# Reading a minibinder interface, change by change

The target is a possible transcriptional regulatory protein from bacteria.

Target sequence: MKGNTVTAEEVADLLLELARHLRRRTHPVRQGELTPEQFWLLKRLWLRGPLRIGELANELGITAGAATVACKRLERAGFVQRARGVGGDERVVVVDLTSEGRERLREWQARRRAFLVRLLETLGPDELATLYPLLARLLAAAEQEDTGADAPR

Starting minibinder, 64 residues: MKKELWDLWDSNLSDEEKIEELEKIVKKLKESGELPEGQKIPYSLFPYPEDVIIAVIALLEANQ

The predicted pose of the binder on its target:
């Protein structure tokens, strides 16, 4: 009997669903390590760099009081610090990630990799040996799309 | 409405579907006054809809 074959669309849907699982299952807010507020502020500082508390409040659309409270909580946890004297003016206070804050964000990203490794370990050695060259071919194809397909911008 | 946001966060919807549903929830929140009508939502700041949903939850908590 010739029958059911798996389509590229079905495989793509499964891969995207797995990627969403990895993001959700290892998220520090879901794990109870950060409040939503704390995650938002750390991620914003990571992505766009340091800024004054008033600018942070304005940019995020929250009150200056809420931003101050959140920054103090993160400062007590060691994740952010206030940098005084930016631009030579000692009255200017800028909030930035500490090295501990940056390292913590990297550790949460590494947790995602570790979780994926644990999932792959449910496969046997023969299954991993089959899977690896297929993934390598897809990566090679993806790199060719980046360098050769439609060069004009 | 926080319950609805957490349910959306936990769902298996695609990234595009999550953003579409989040837009509907944000509209309801503004209509009910739980968020200001002019509240900016950081759709472009974060690469993943789960992070935007978290930001909306944080905004709700800040406005309560």
């Amino acid at each position: 009997m010739k029958g059911n074959t798996v389509t590229a669309e079905e495989v793509a849907d499964l891969l995207l669903e797995l990627a969403r699982h990895l993001r959700r299952r290892t998220h520090p807010v879901r794990q109870g390590e950060l409040t939503p507020e704390q995650f938002w502020l750390l991620k914003r500082l990571w992505l766009r760099g340091p800024l004054r508390i008033g600018e942070l409040a304005n940019e995020l659309g929250i009150t200056a009081g809420a931003a101050t409270v959140a920054c103090k909580r993160l400062e007590r946890a060691g994740f952010v610090q206030r940098a005084r004297g930016v631009g030579g003016d000692e009255r200017v206070v800028v909030v930035d990630l500490t090295s501990e804050g940056r390292e913590r964000l990297r550790e949460w990203q590494a947790r995602r990799r570790a979780f994926l490794v644990r999932l792959l370990e449910t496969l046997g050695p023969d299954e991993l040996a089959t899977l690896y060259p297929l993934l390598a071919r897809l990566l090679a194809a993806a790199e060719q799309e980046d360098t050769g397909a439609d060069a004009p911008r | 409405m926080k319950k609805e946001l957490w349910d959306l966060w936990d769902s298996n919807l695609s990234d595009e579907e999550k953003i579409e549903e989040l837009e509907k929830i944000v509209k309801k929140l503004k209509e009910s006054g739980e968020l200001p009508e002019g509240q900016k939502i950081p759709y472009s700041l974060f690469p993943y809809p789960e992070d935007v949903i978290i930001a909306v939850i944080a905004l709700l908590e800040a406005n309560q």

The site is mostly helical. On the target, Arg20, Arg23, Arg24 and Arg30 form a positive stretch around His27, while Val29, Pro36, Phe39 and Trp40 offer nonpolar surface. Leu60, Gly61 and Ile62 lie where a helix runs into a loop.

Every structure here is modeled, and every verdict on binding is a prediction drawn from a model, with nothing measured.

## W9F

Q: Trp9, in the binder's first helix, rests against the target's Arg24, His27 and Arg30. What does the smaller phenylalanine do?

A: It comes out ahead of the start in the prediction and becomes the running best. Phe9 keeps the same partners, and binder Trp6, Asp10 and Ile54 gain contacts, so the smaller ring may let its neighbors settle closer.

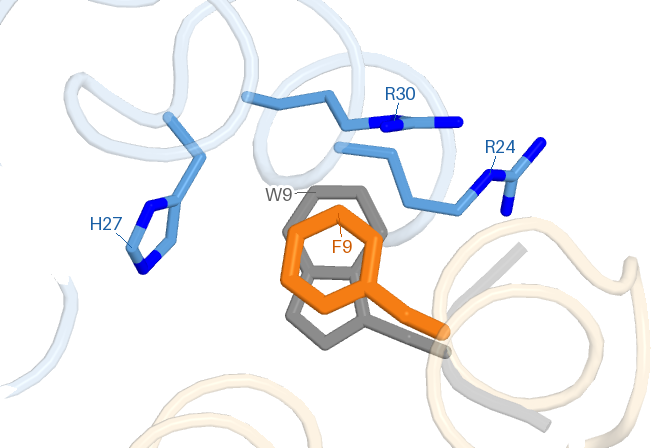
W9F beside target Arg24, His27 and Arg30, with the old side chain gray, the new one orange and target residues blue. Dashes in these pictures mark polar contacts in a single prediction; some don't hold up in repeat predictions, and the text doesn't count them.

## I54F

Q: Ile54, in the binder's third helix, nestles among target His27, Val29, Pro36 and Phe39. How does an aromatic ring fare here?

A: Predicted affinity is lower, so Ile54 stays. Phe54 loses target Phe39, and although contacts appear elsewhere, the rigid ring probably fits this patch less well.

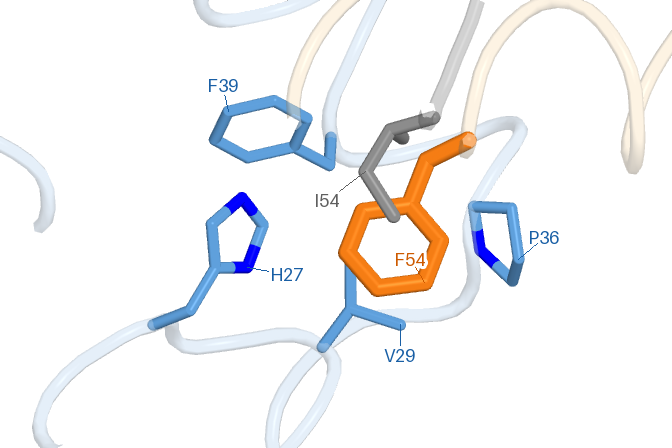
I54F with target His27, Val29, Pro36 and Phe39.

## L59M

Q: Binder Leu59, in the third helix, leans on target Leu60. What follows if it becomes methionine?

A: The change is expected to enhance affinity and joins the running best. Met59 only grazes target Glu59 and Leu60, so the contacts do not explain the gain.

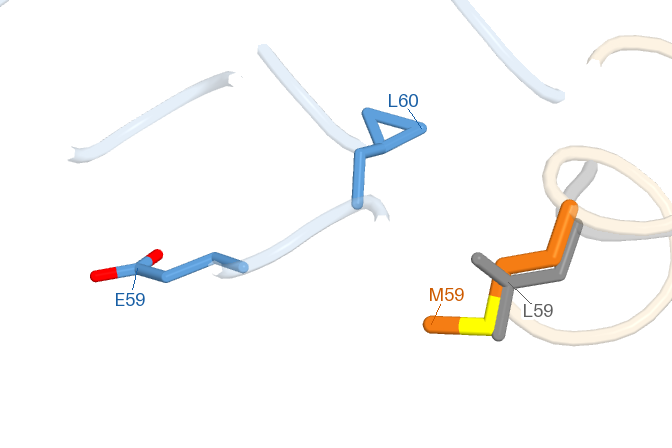
L59M with target Glu59 and Leu60.

## D51S

Q: Asp51, in the binder's third helix, hydrogen bonds to target His27 and touches Phe39. Can serine take over?

A: This candidate scores far below the running best and is dropped. The model cannot place the binder with confidence. Serine, short and neutral, plausibly lacks both the reach and the charge this spot favors.

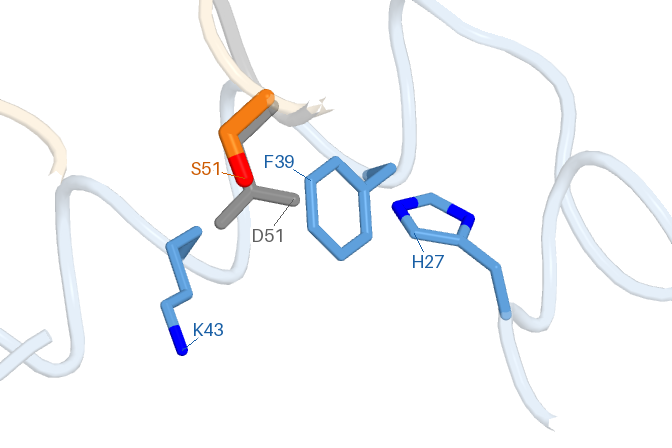
D51S with target His27, Phe39 and Lys43.

## L13M

Q: Leu13, in a binder loop, makes a backbone hydrogen bond with target Arg20. What does methionine bring?

A: The prediction is about level, and Leu13 remains. Met13 makes the same bond, which presumably depends little on the side chain.

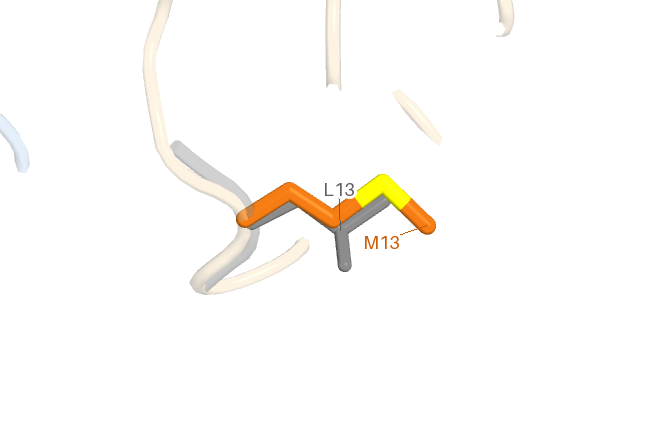
L13M, with no target residue near enough to draw.

## E50D

Q: Glu50, in the binder's third helix, forms a salt bridge with target Arg23 and lies against Arg24. What happens with a shorter acid?

A: It comes out behind in the prediction, so Glu50 is kept. Asp50 loses the bridge and only brushes Arg24. The charge is unchanged, which suggests that glutamate's extra carbon supplies needed reach.

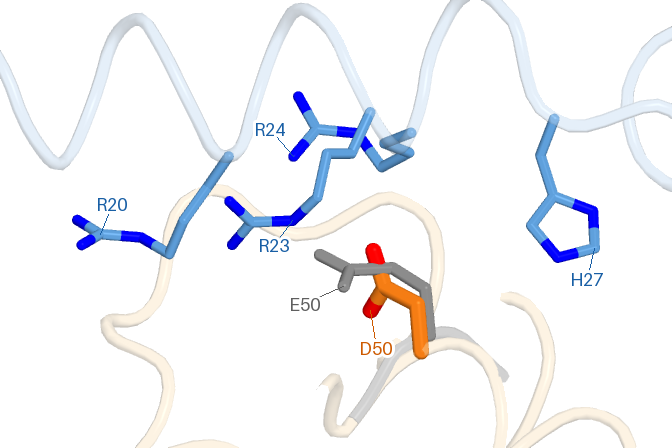
E50D with target Arg20, Arg23, Arg24 and His27.

## F9D

Q: Binder Phe9 sits against target Arg24, His27 and Arg30. How does a negative charge do among these arginines?

A: Predicted affinity is much lower, and Phe9 stays. Asp9 pairs with target Arg30 and binder Asp10 with Arg24, but the ring's packing is gone, as is binder Asn12's bond to Arg24. Arginine and histidine have flat faces, and covering them seems worth more here than added salt bridges.

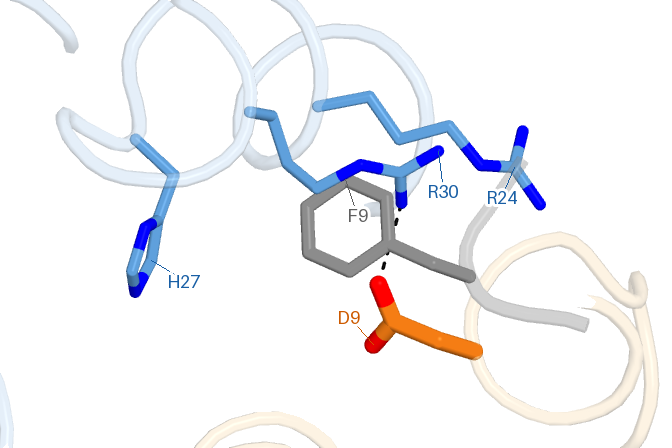
F9D with target Arg24, His27 and Arg30.

## I54T

Q: Binder Ile54 contacts target His27, Val29, Pro36 and Phe39. What about threonine, similarly branched but smaller and polar?

A: This change is expected to reduce affinity and is set aside. Thr54 holds the nonpolar partners but misses His27. Together with I54F, this suggests that isoleucine's particular shape fills the patch well.

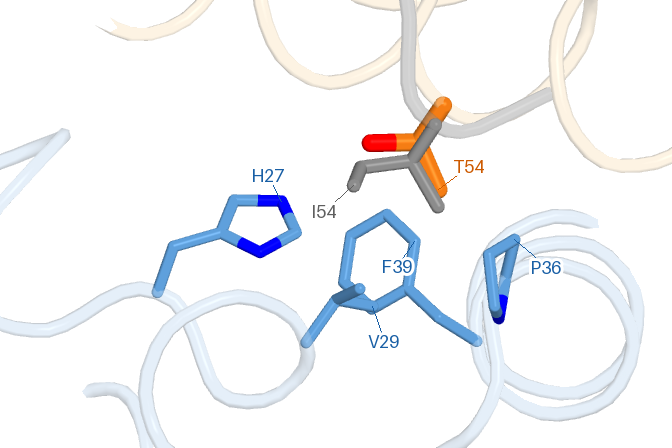
I54T with target His27, Val29, Pro36 and Phe39.

## N12K

Q: Asn12, in a binder loop, hydrogen bonds to target Glu17 and Arg24. What does lysine make of these oppositely charged partners?

A: Predicted affinity hardly moves, and the running best keeps Asn12. Lys12 only skims target Glu17, Arg20 and Arg24, so the lost bonds may have contributed little.

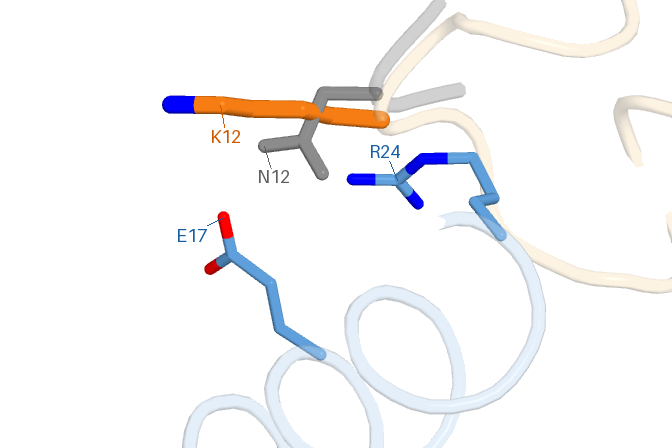
N12K with target Glu17 and Arg24.

## A55K

Q: Ala55, in the binder's third helix, lightly touches target Trp40. What does a long, charged side chain do there?

A: The candidate falls far behind in the prediction and is discarded. Lys55 does contact target Trp40 and Leu60, but it probably crowds the interface and puts a charge in nonpolar surroundings. More contact need not mean a better fit.

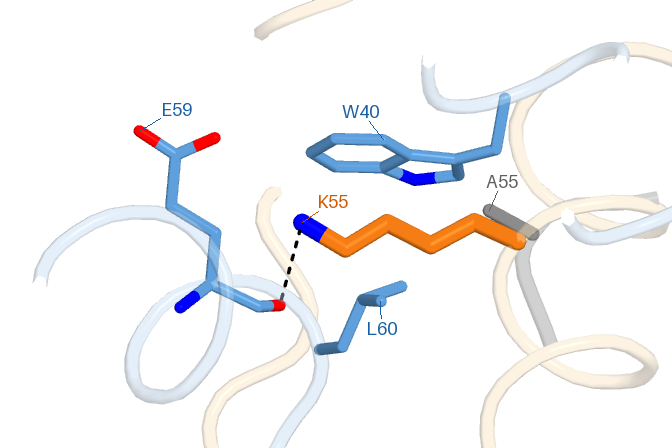
A55K with target Trp40, Glu59 and Leu60.

## F46K

Q: Phe46, in a binder loop, lies against target Trp40, Lys43 and Leu47. Can lysine stand in?

A: A large drop in predicted affinity leaves Phe46 in place. Lys46 finds no lasting partner, although binder Pro42 and Leu45 now touch Trp40. Losing the ring's nonpolar surface is the likely cost, perhaps with repulsion from target Lys43.

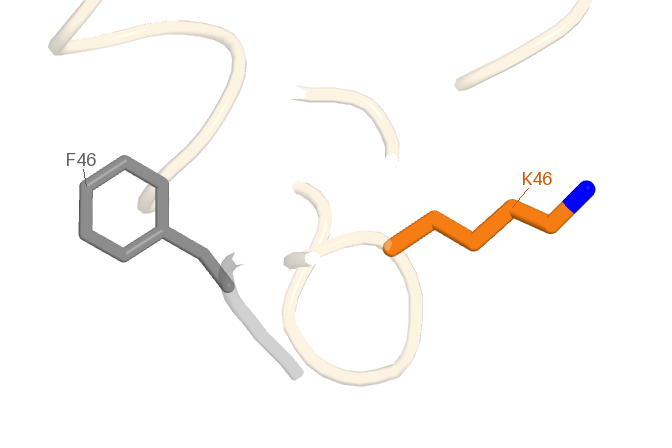
F46K, with the old binder laid onto the new pose and no target residue near enough to draw.

## D51N

Q: Binder Asp51 hydrogen bonds to target His27 and meets Phe39. What if asparagine keeps the shape but removes the charge?

A: It scores below the running best, so Asp51 stays. Asn51 preserves both contacts, which points to the charge itself, with target Lys43 nearby. Serine, lacking both charge and shape, suffers the larger predicted loss.

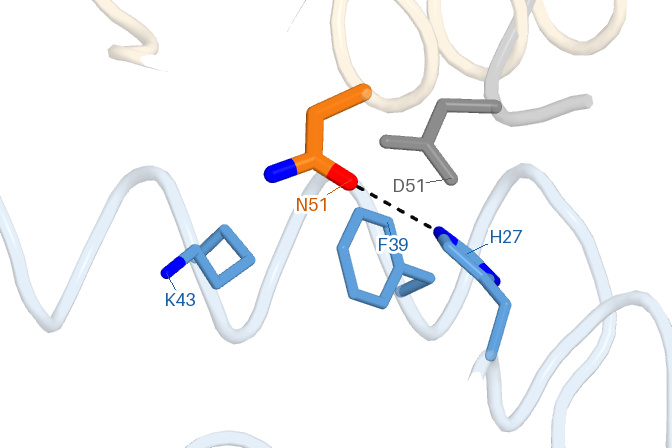
D51N with target His27, Phe39 and Lys43.

## F46W

Q: Binder Phe46 meets target Trp40, Lys43 and Leu47. How does a larger aromatic fare?

A: Tryptophan is expected to reduce affinity sharply and is not kept. Trp46 retains Lys43 and Leu47 but loses Trp40. Both replacements give up that contact, suggesting that a ring of phenylalanine's size suits the space.

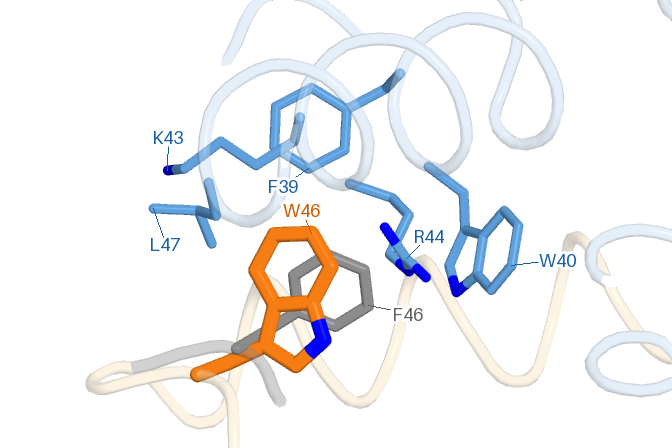
F46W with target Phe39, Trp40, Lys43, Arg44 and Leu47.

## M59I

Q: Binder Met59 makes light contact with target Glu59 and Leu60. What does isoleucine do in its place?

A: Predicted affinity is lower, and Met59 carries on. Ile59 just brushes target Leu60 and Ile62, so the contacts again say little. An unbranched, flexible chain may settle here more easily than either leucine or isoleucine.

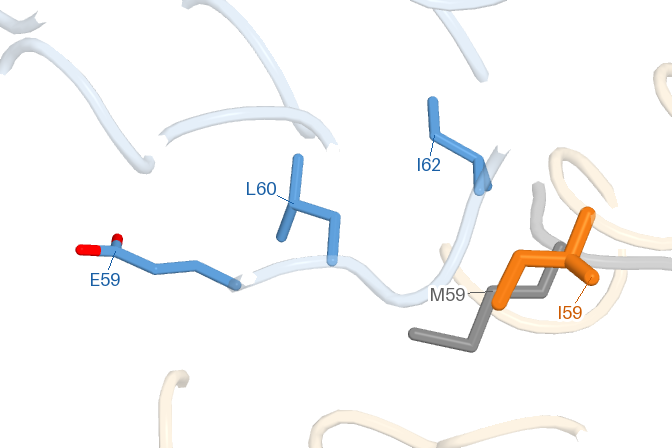
M59I with target Glu59, Leu60 and Ile62.

## Y48E

Q: Tyr48, in a binder loop, rests on target Arg23. What comes of trading this ring for an acid?

A: The candidate comes out ahead in the prediction and becomes the running best. Glu48 still lies along Arg23 and adds a salt bridge to target Arg112. Unlike F9D, this change gains a charge pair while keeping the old partner, which probably explains the benefit.

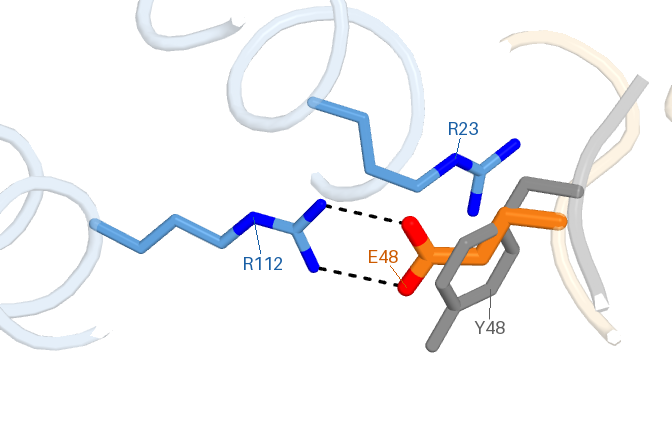
Y48E with target Arg23 and Arg112.

## N63L

Q: Asn63, at the end of the binder's third helix, hydrogen bonds to the backbone of target Leu60. How does nonpolar leucine compare?

A: It scores far below the running best, which keeps Asn63. Leu63 cannot make that bond and only grazes target Gly61. Binder Gln39 also loses its bond to the backbone of target Glu59, and binder Met59 leaves Leu60, so the asparagine may anchor this whole corner.

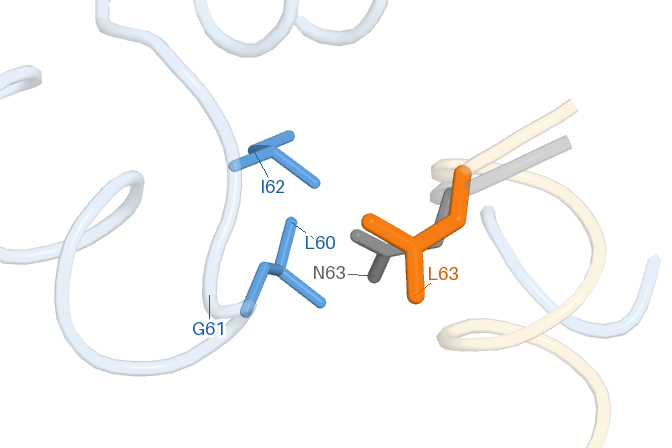
N63L with target Leu60, Gly61 and Ile62.

## I54K

Q: Binder Ile54 sits among target His27, Val29, Pro36 and Phe39. What does lysine do in this patch?

A: Predicted affinity is far lower, and Ile54 is retained. No reliable binding arrangement emerges. Burying a charge in a largely nonpolar patch is probably costlier than the imperfect fit of phenylalanine or threonine.

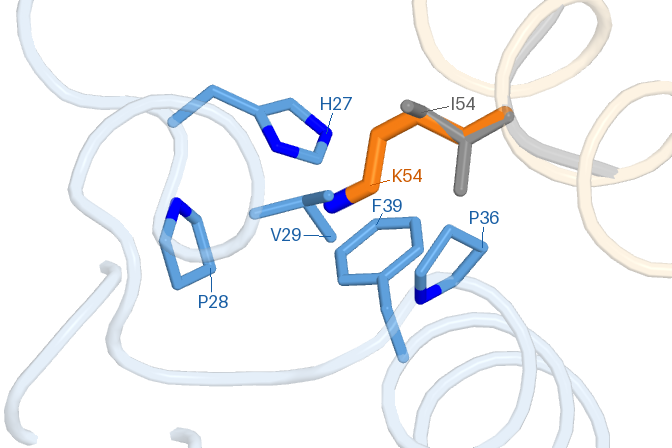
I54K laid onto the earlier design's pose, with target His27, Pro28, Val29, Pro36 and Phe39.

## N12D

Q: Binder Asn12 hydrogen bonds to target Glu17 and Arg24. What does aspartate's negative charge do between them?

A: The prediction is essentially unchanged, so Asn12 stays. Asp12 forms a salt bridge with Arg24 but lets go of Glu17. With lysine also making little difference, this position appears tolerant of either charge.

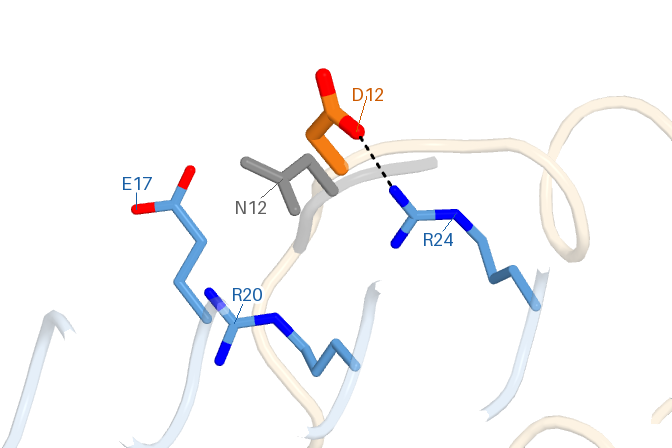
N12D with target Glu17, Arg20 and Arg24.

## The overall best design

The overall best carries W9F, L59M and Y48E. It comes out far ahead of the start in the prediction, and its interface is modeled with confidence.

Final sequence: MKKELWDLFDSNLSDEEKIEELEKIVKKLKESGELPEGQKIPYSLFPEPEDVIIAVIAMLEANQ

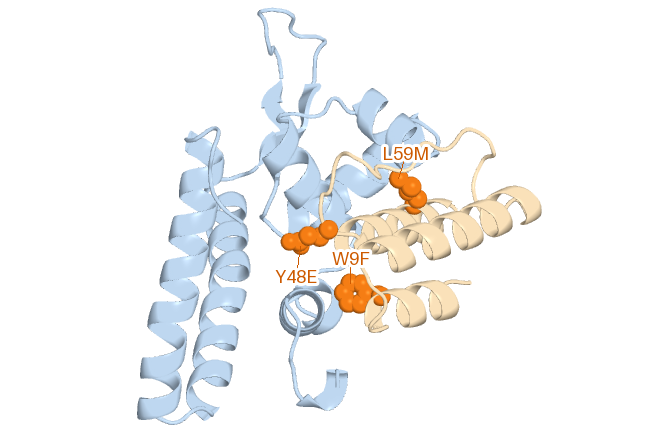
The final complex, with the target pale blue, the binder pale orange and side chains that differ from the start as orange spheres.

## What this target wants

The predictions favor closely fitted nonpolar side chains at binder positions 9, 46 and 54. Phe9 covers target Arg24, His27 and Arg30, Phe46 meets Trp40, Lys43 and Leu47, and Ile54 fills the patch of His27, Val29, Pro36 and Phe39. They also prefer small alanine to lysine at binder position 55, and methionine at 59, though the reason for the latter is unclear.

Acids are favored where they reach a partner without sacrificing packing. Binder Glu48 pairs with target Arg112 and Glu50 with Arg23, while Asp51 bonds to His27 and, in the final model, pairs with Lys43. Binder Asn63 supplies a hydrogen bond to the target's backbone. Positions 12 and 13 tolerate the changes tried.

The predictions argue against charges at binder positions 9, 46, 54 and 55, larger rings at 9 and 46, and phenylalanine or threonine at 54. They likewise disfavor shortening Glu50, neutralizing Asp51 or making Asn63 nonpolar.